# Designing a minibinder against bacterial DNA-deoxyinosine glycosylase

Target, bacterial DNA-deoxyinosine glycosylase: MNNAAITHPIPPVYNSESKILILGSFPSPASRDAGFYYGNKRNRFWKLLANLIDKKEPQTRADKIKFLHAYHIALFDVIQSCRISGAADASIKDAKPNDISSIISHTKIQAIFLNGKTASKLFHHFFNSMIFHNIEEIEPNVFTLPSTSPANASYNFEKLISEWTVIKDFL

Starting binder: MTPAERRERELREAAAAYLAAMRRVRREFLEAYAAAGGGERREVERRTHERKERLNAIFLERRRRILAQ

Co-folded model of the target and the binder:
């Protein structure tokens, strides 16, 4: 089993007009191979997001980036680097976080949505003391949502839609 | 007003109430944190985190009820 550290290979997607930030834990092997977020065709993320916005599902990397910008959605992950065995989030060791504060300070993000329990656990571990302590900084609201991964068998697509509709309140 | 229009209004009202409550939590946090000694600040943060989590749960449950109508 290889213990070498892996660094997050995909740049964050945001611009100055982003209103929400969606965070996973760390990109899956399929996403790393595809070179973009949620690259596994079985992951329900892109279909879900398109359904929530009532638009056509973007297919290419370029169309996905355009979609995110057009609807003011920023996308990233909690972990900058870690050691990981295969695709299992539970195997994450020696995690170092991404710089989320920099993204918040350069955008209009008022809410962060954590895609799944692992992302939520890691976020609160690293950023529990990130709550801005002065009145001049925007403090985003943080929500944990059920994972869009096909491995999350407890949530069919209709139930995912019902839980994820809260993102529209911040757009 | 159609049922869909009523649902949309109720969702906006729920979000507005949530955001107002969160602004109050932030104000109270900043005041308590500034007044606290160094050893007390961790407890202020813990209480604030618990309050925020409770407000999130109330808000999400209110949304679920509205969407189920």
């Amino acid at each position: 089993m290889n213990n070498a550290a892996i660094t997050h290979p995909i740049p964050p997607v945001y611009n100055s007009e982003s209103k929400i930030l969606i965070l996973g834990s760390f990109p899956s092997p399929a996403s790393r191979d595809a070179g973009f977020y949620y690259g596994n065709k079985r992951n329900r993320f892109w279909k879900l997001l398109a359904n929530l916005i009532d638009k056509k599902e973007p297919q290419t990397r370029a169309d996905k980036i355009k979609f995110l910008h057009a609807y003011h959605i920023a996308l990233f992950d909690v972990i900058q680097s870690c050691r990981i065995s295969g695709a299992a989030d539970a195997s994450i060791k020696d995690a170092k976080p991404n710089d989320i504060s920099s993204i918040i300070s350069h955008t209009k993000i008022q809410a962060i949505f954590l895609n799944g329990k692992t992302a939520s656990k890691l976020f609160h571990h690293f950023f529990n003391s990130m709550i801005f302590h002065n009145i001049e900084e925007i403090e985003p609201n943080v929500f944990t949502l059920p994972s869009t991964s096909p491995a999350n068998a407890s949530y069919n697509f209709e139930k995912l839609i019902s839980e994820w509709t809260v993102i529209k309140d911040f757009l | 007003m159609t049922p869909a229009e009523r649902r949309e209004r109720e969702l906006r009202e729920a979000a507005a109430a949530y955001l107002a409550a969160m602004r109050r939590v932030r104000r109270e946090f900043l005041e308590a944190y500034a007044a606290a000694g160094g050893g007390e600040r961790r407890e202020v943060e813990r209480r604030t985190h618990e309050r925020k989590e409770r407000l999130n749960a109330i808000f999400l449950e209110r949304r679920r009820r509205i969407l189920a109508q």

Every structure and binding outcome here was predicted by computation, and none was measured.

## Y18F+L19R+H49Y

Y18F+L19R+H49Y was flagged in prediction as probably looser than the starting design. On binder helix 1, F18 still lay against target N141 and F143 but, lacking a hydroxyl, lost the hydrogen bond to N141. Binder R19 gained a hydrogen bond to the target's D169 backbone, and Y49, on helix 2, gained one to target H124. Elsewhere, the binder's K52 salt bridge to target E139 and R26 bond to the target's N134 backbone disappeared. The losses may have outweighed the gains.

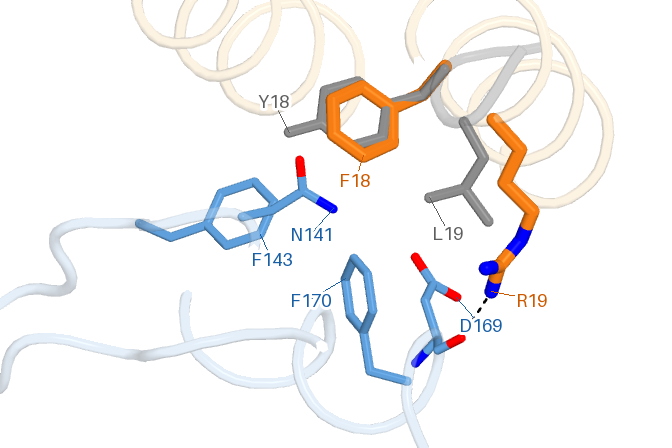
Y18F+L19R, with old side chains in gray, new ones in orange, and target N141, F143, D169 and F170 in blue. Here and below, any dashes link polar atoms that lie close in one sampled model; the text goes by what most predictions agree on, which may be fewer bonds.

## R26F+F29V

Per the model, R26F+F29V probably lowered affinity relative to the start. On binder helix 1, R26 had hydrogen-bonded to the target backbone at F132, N134 and E137 and paired with E139. Phenylalanine, which offers neither charge nor a hydrogen-bond donor, merely rested against target E137. The smaller V29 gave up the binder's F29 contact with target H133. Either loss could have mattered.

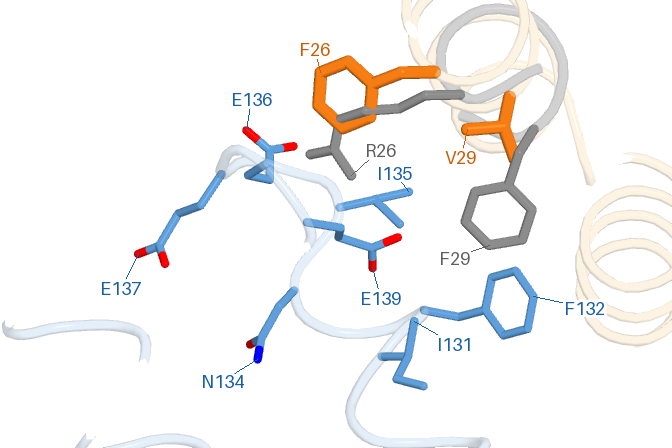
R26F+F29V beside target F132, N134, E137 and E139.

## K52F+E53D

With K52F+E53D, predicted binding appeared greatly diminished from the start. On binder helix 2, K52 had formed a salt bridge with target E139, while E53 had only grazed target H124. Neither replacement held a lasting contact, and binder R26 lost its bond to the target's E137 backbone. The missing charge pair was a plausible cause, though it was not tested alone.

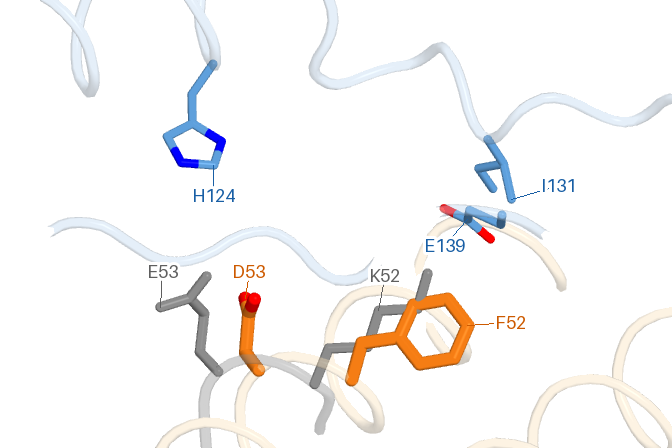
K52F+E53D with target H124, I131 and E139.

## Y18F+L19R+L60F

The prediction flagged Y18F+L19R+L60F as probably far tighter than the start. On binder helix 2, L60 had touched target F143 and V166, and the larger F60 also reached L145 and E163. Binder F18 kept only target F143, while R19 met P140 and hydrogen-bonded to N141. The binder shifted, bringing its M22 and R23 against target P140 and its F29 against N128, while giving up bonds to the target backbone at N134, E137 and V142.

Y18F+L19R had fared worse alongside H49Y, which suggested that fuller coverage of the hydrophobic patch by F60 mattered, although no variant isolated it. All three substitutions were carried forward.

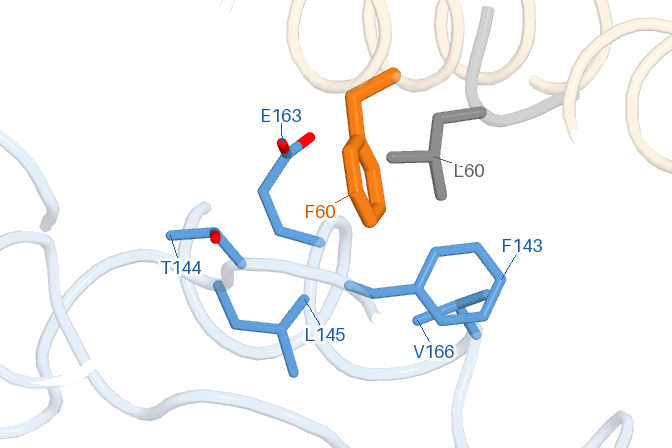
L60F among target F143, T144, L145, E163 and V166.

## Y33H+F59M+R63F

Per the model, Y33H+F59M+R63F probably lowered affinity sharply from the best design so far. The variant could not be placed reliably, so only the old contacts offered clues. Binder Y33 had touched target S129, F59 had covered F143 and V166, and R63 had hydrogen-bonded to T165 and the S162 backbone. A phenylalanine side chain could not supply those bonds, which may have contributed.

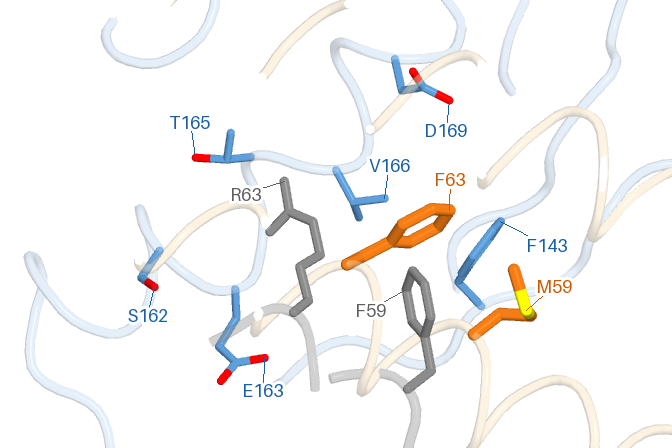
F59M+R63F near target F143, S162, T165 and V166.

## F59I+F60L

In the presence of F59I+F60L, modelled binding appeared much weaker. The binder's neighboring helix 2 rings became smaller aliphatic groups: I59 kept target F143 but lost V166, and L60 kept F143 and V166 but lost L145 and E163. The binder also adopted a different pose. Hydrophobic character alone seemed insufficient here, perhaps because broad rings covered this surface better.

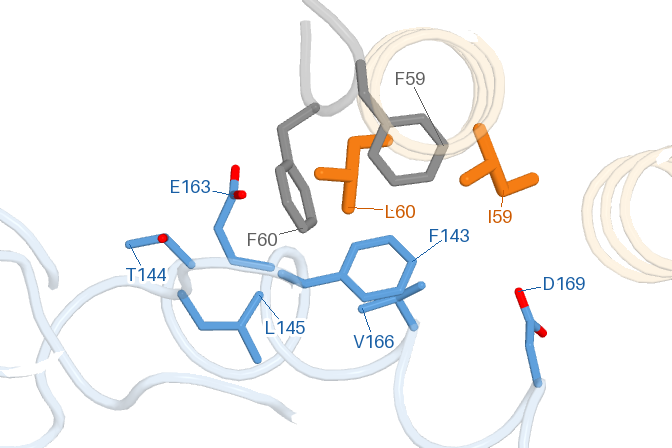
F59I+F60L with target F143, L145, E163 and V166.

## R26G+H49Y

R26G+H49Y was flagged by the model as probably tighter than the best design so far. On binder helix 2, H49 had leaned on K121 and H124 of a target helix. The longer Y49 kept these and added packing and a hydrogen bond with target S120. On helix 1, G26 surrendered the arginine's contacts with target I135 and E139, but its backbone hydrogen-bonded to S129.

The binder also left target P140, while its F18 gained V142 and its R19 backbone bonded to N141. Tyrosine's reach, a closer approach allowed by glycine, or both may have helped. The pair was carried forward.

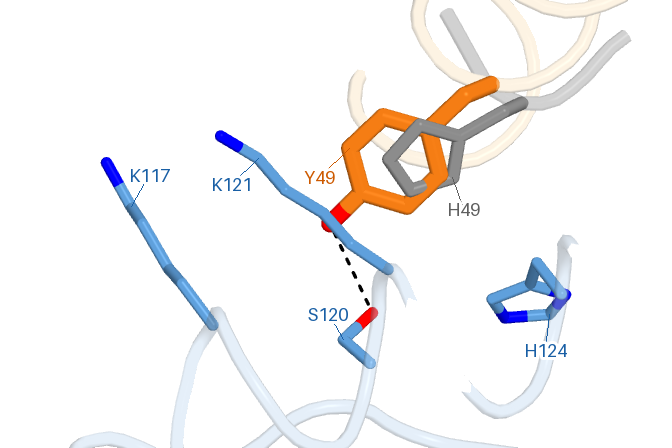
H49Y beside target K117, S120, K121 and H124.

## Y49H+F60Y+R63N

According to the model, Y49H+F60Y+R63N probably cut affinity severely, and no dependable pose emerged. The binder lost the tyrosine that had bonded to target S120 and the arginine that had bonded to T165 and paired with D169. F60Y also added a hydroxyl to a ring that had faced the target's nonpolar F143, L145 and V166. Any of these could have been costly.

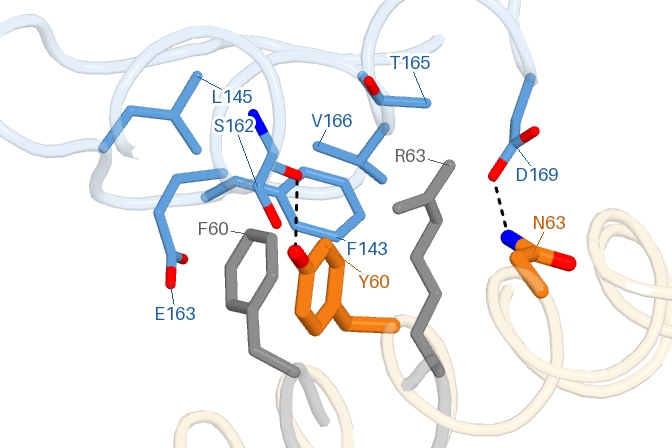
F60Y+R63N near target F143, L145, T165, V166 and D169.

## G26R+Y49R

With G26R+Y49R, predicted binding appeared greatly reduced, and the binder's placement was uncertain. Restoring binder R26 may have crowded the backbone contact with target S129. R49 replaced the ring that had lain against target S120, K121 and H124 with a positive charge, possibly a poor match for the nearby K117 and K121.

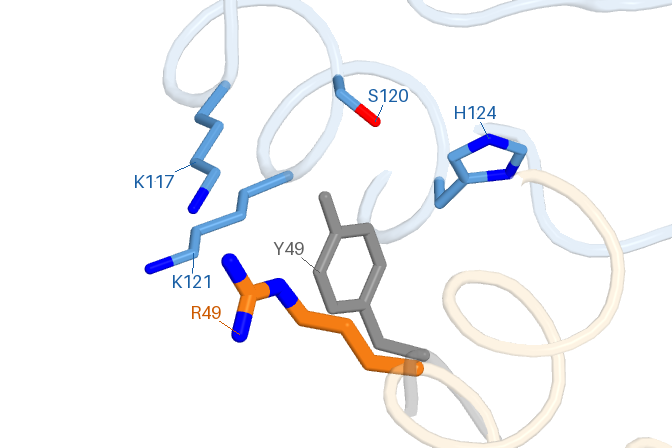
Y49R, laid onto the earlier design's pose, with target K117, S120, K121 and H124.

## Y49H+F59Y+F60L

The prediction marked Y49H+F59Y+F60L as probably far looser than the best design so far. Binder H49 only brushed target H124 and made no bond to S120. Y59 lost target V166, and L60 lost L145. The pose shifted, and although binder N56 gained target F143, F18 and R19 lost their contacts with V142 and N141. Thinner packing along helix 2 was a likely explanation.

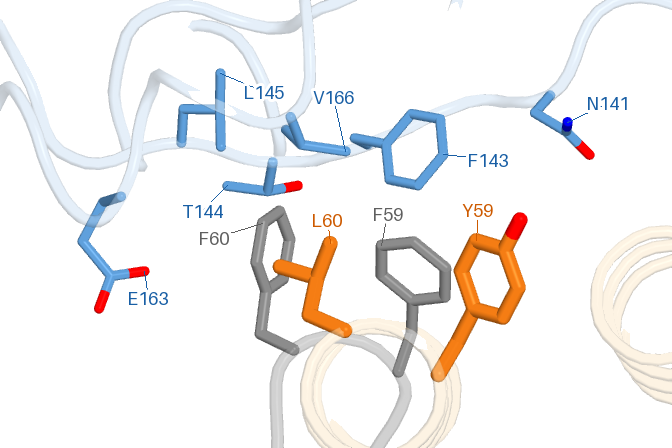
F59Y+F60L with target N141, F143, L145 and V166.

## F29M+R64Q

Per the model, F29M+R64Q probably lowered affinity a great deal. Binder M29 still touched target N128, but neutral Q64, on helix 2, lost the salt bridge to target E163 and only skimmed S162. As the binder shifted, its F18 left target V142, K52 lost its bond to the N128 backbone, and R19 bonded to N141 by side chain instead of backbone. The salt bridge may have held the pose, though a role for the F29 ring was not excluded.

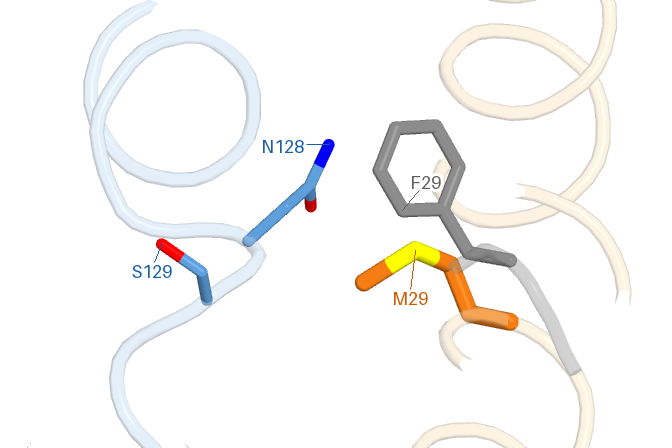
F29M beside target N128 and S129.

## R19K+R23Q+Y49E

In the presence of R19K+R23Q+Y49E, computed binding appeared strongly diminished, with no trustworthy pose. On binder helix 1, R19 had contacted target N141, and R23 had formed a salt bridge with E139 that glutamine could not reproduce. Binder E49 might have seemed a match for the target's K117 and K121, but it lacked the ring that had spanned S120, K121 and H124. The separate effects remained unknown.

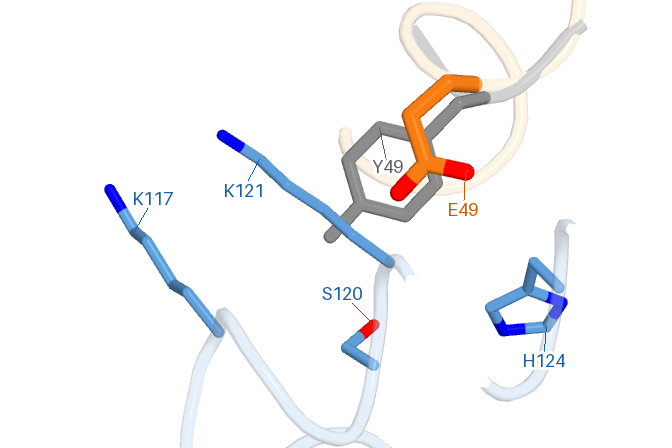
Y49E, placed on the earlier design's pose, with target K117, S120, K121 and H124.

## E45Q+F59L+F60W

E45Q+F59L+F60W was flagged in prediction as probably much looser than the best design so far, and its position on the target was unresolved. Binder E45 had scarcely reached target H125, whereas F59 and F60 had together covered F143, L145 and V166. Leucine may have been too small for that patch, or tryptophan too bulky.

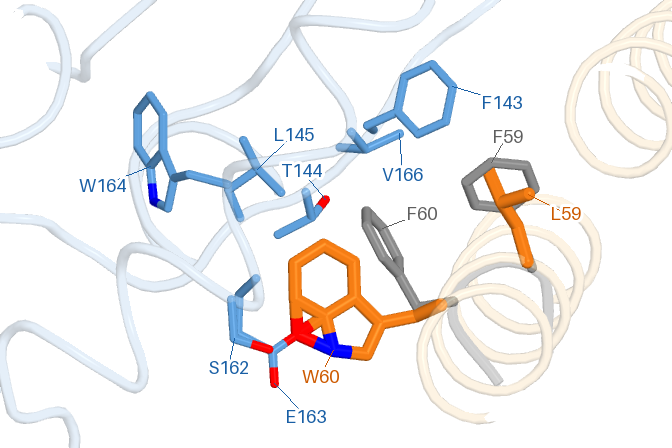
F59L+F60W among target F143, L145, E163 and V166.

## M22L+R23T+F29L

The model indicated that M22L+R23T+F29L probably lowered affinity. All three lay on binder helix 1. L22 settled against target V142, which methionine had only grazed, and L29 retained target N128. The short, neutral T23 lost the packing and salt bridge with target E139. That was the most visible loss, and the added nonpolar contact apparently did not compensate.

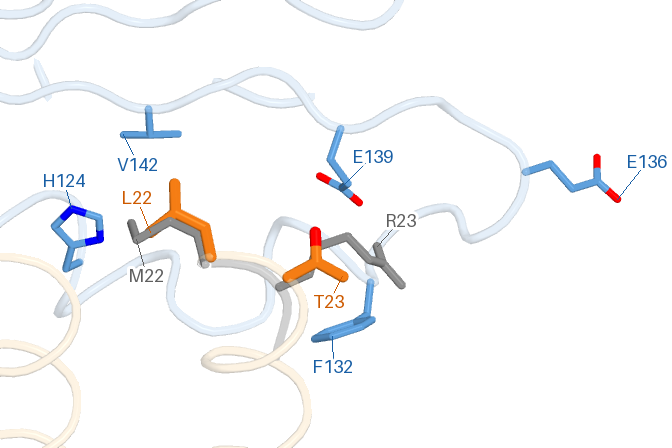
M22L+R23T near target H124, F132, E139 and V142.

## E53Q+F59L

With E53Q+F59L, predicted binding appeared far weaker, and no reliable complex was obtained. Binder E53 had made only glancing contact with target K117, while F59 had rested on F143 and V166. Loss of the ring fitted the other variants at position 59, although removing a negative charge near a target lysine could also have hurt.

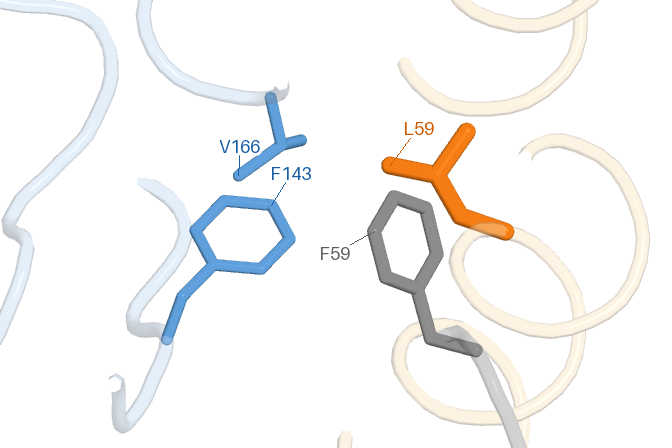
F59L with target F143 and V166.

## A15Q+K52T+F59W

The model flagged A15Q+K52T+F59W as probably far looser than the best design so far. Binder Q15 kept target F170, and W59 kept F143 and V166. T52 still touched target H124 but lost the lysine's hydrogen bonds to H124 and N128, perhaps for lack of reach. Binder F18 left target V142, and the R19 backbone released N141. A new salt bridge to target E139 and new packing against F132 did not rescue the variant.

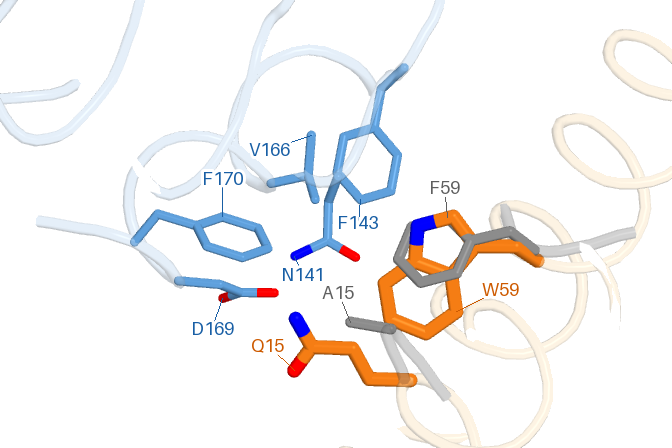
A15Q+F59W beside target F143, V166, D169 and F170.

## R27I+E45K

Per the model, R27I+E45K probably reduced affinity. Both binder positions were peripheral: I27 lost a faint contact with target S129, and K45 only brushed H125 and N128. These contacts explained little. The effect may have been indirect, since binder R23 lost its salt bridge to target E139 and K52 its hydrogen bond to H124.

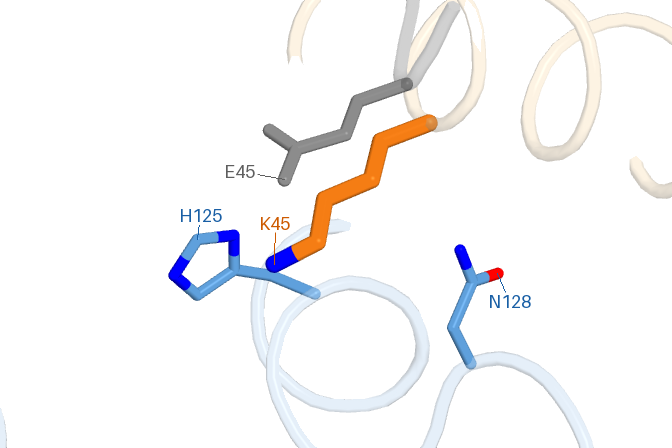
E45K near target H125 and N128.

## N56H+F60V+R63H

In the presence of N56H+F60V+R63H, modelled binding appeared greatly diminished, and the pose was uncertain. Along one face of binder helix 2, N56 had hydrogen-bonded to the target's T144 backbone, F60 had covered the hydrophobic patch, and R63 had engaged T165 and D169. Valine offered much less surface, and the histidines probably reproduced the polar contacts poorly.

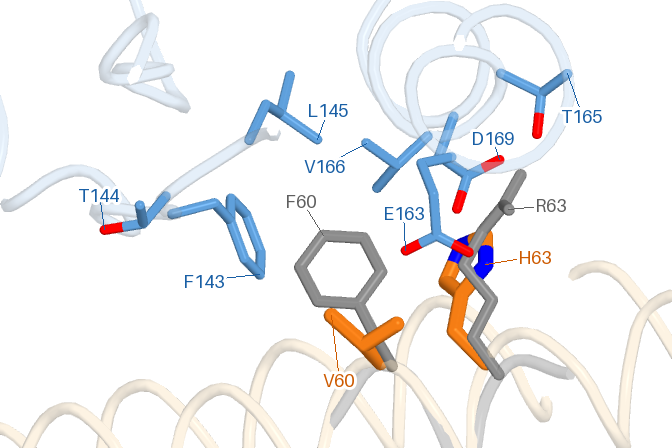
F60V+R63H, laid onto the earlier design's pose, with target F143, L145, T165, V166 and D169.

## E53L+N56L

E53L+N56L was flagged in prediction as probably much looser than the best design so far, with no convincing placement. Binder E53 had lightly touched target K117, and the N56 amide had bonded to the backbone of T144 in a target strand. A leucine side chain cannot hydrogen-bond, so it may have left that backbone without a partner.

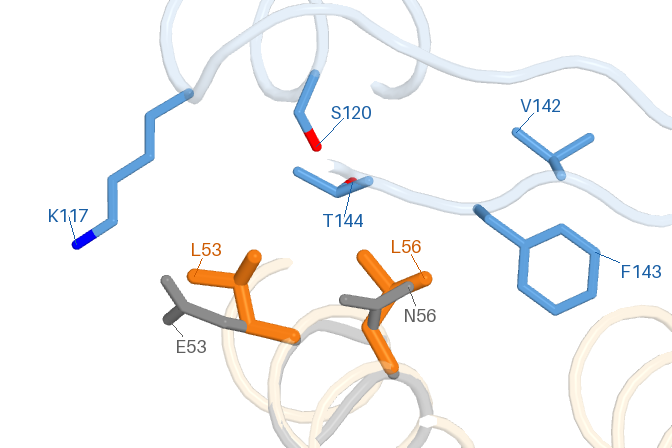
E53L+N56L, set on the earlier design's pose, with target K117, S120, V142, F143 and T144.

## The final design

The best design overall carried Y18F+L19R+R26G+H49Y+L60F and was predicted to bind far more tightly than the start.

Final binder: MTPAERRERELREAAAAFRAAMRRVGREFLEAYAAAGGGERREVERRTYERKERLNAIFFERRRRILAQ

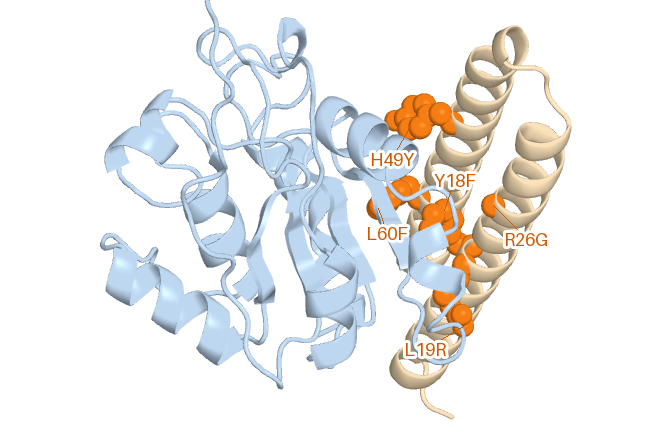
The whole final complex, with the target in pale blue, the binder in pale orange, and side chains that differ from the start as orange spheres.

## What this target wants from a binder

Because substitutions always came in groups, preferences at single positions remained inferences. On binder helix 2, the predictions favored phenylalanines at 59 and 60 over the target's F143, L145 and V166. Around that patch they favored matched polar groups: an amide at 56 for the target's T144 backbone, arginine at 63 for T165 and D169, and arginine at 64 for E163. Earlier in that helix, they favored tyrosine at 49 against target S120, K121 and H124, and lysine at 52 reaching H124 and N128.

On binder helix 1, the favored arrangement had phenylalanine at 18 against target V142 and F143, arginines at 19 and 23 by N141 and E139, and glycine at 26 beside S129.

The predictions disfavored variants that shrank, enlarged or hydroxylated the binder's rings at 59 and 60, replaced Y49 with histidine or a charged residue, removed the positive charge at 23, 52, 63 or 64, or gave up the amide at 56.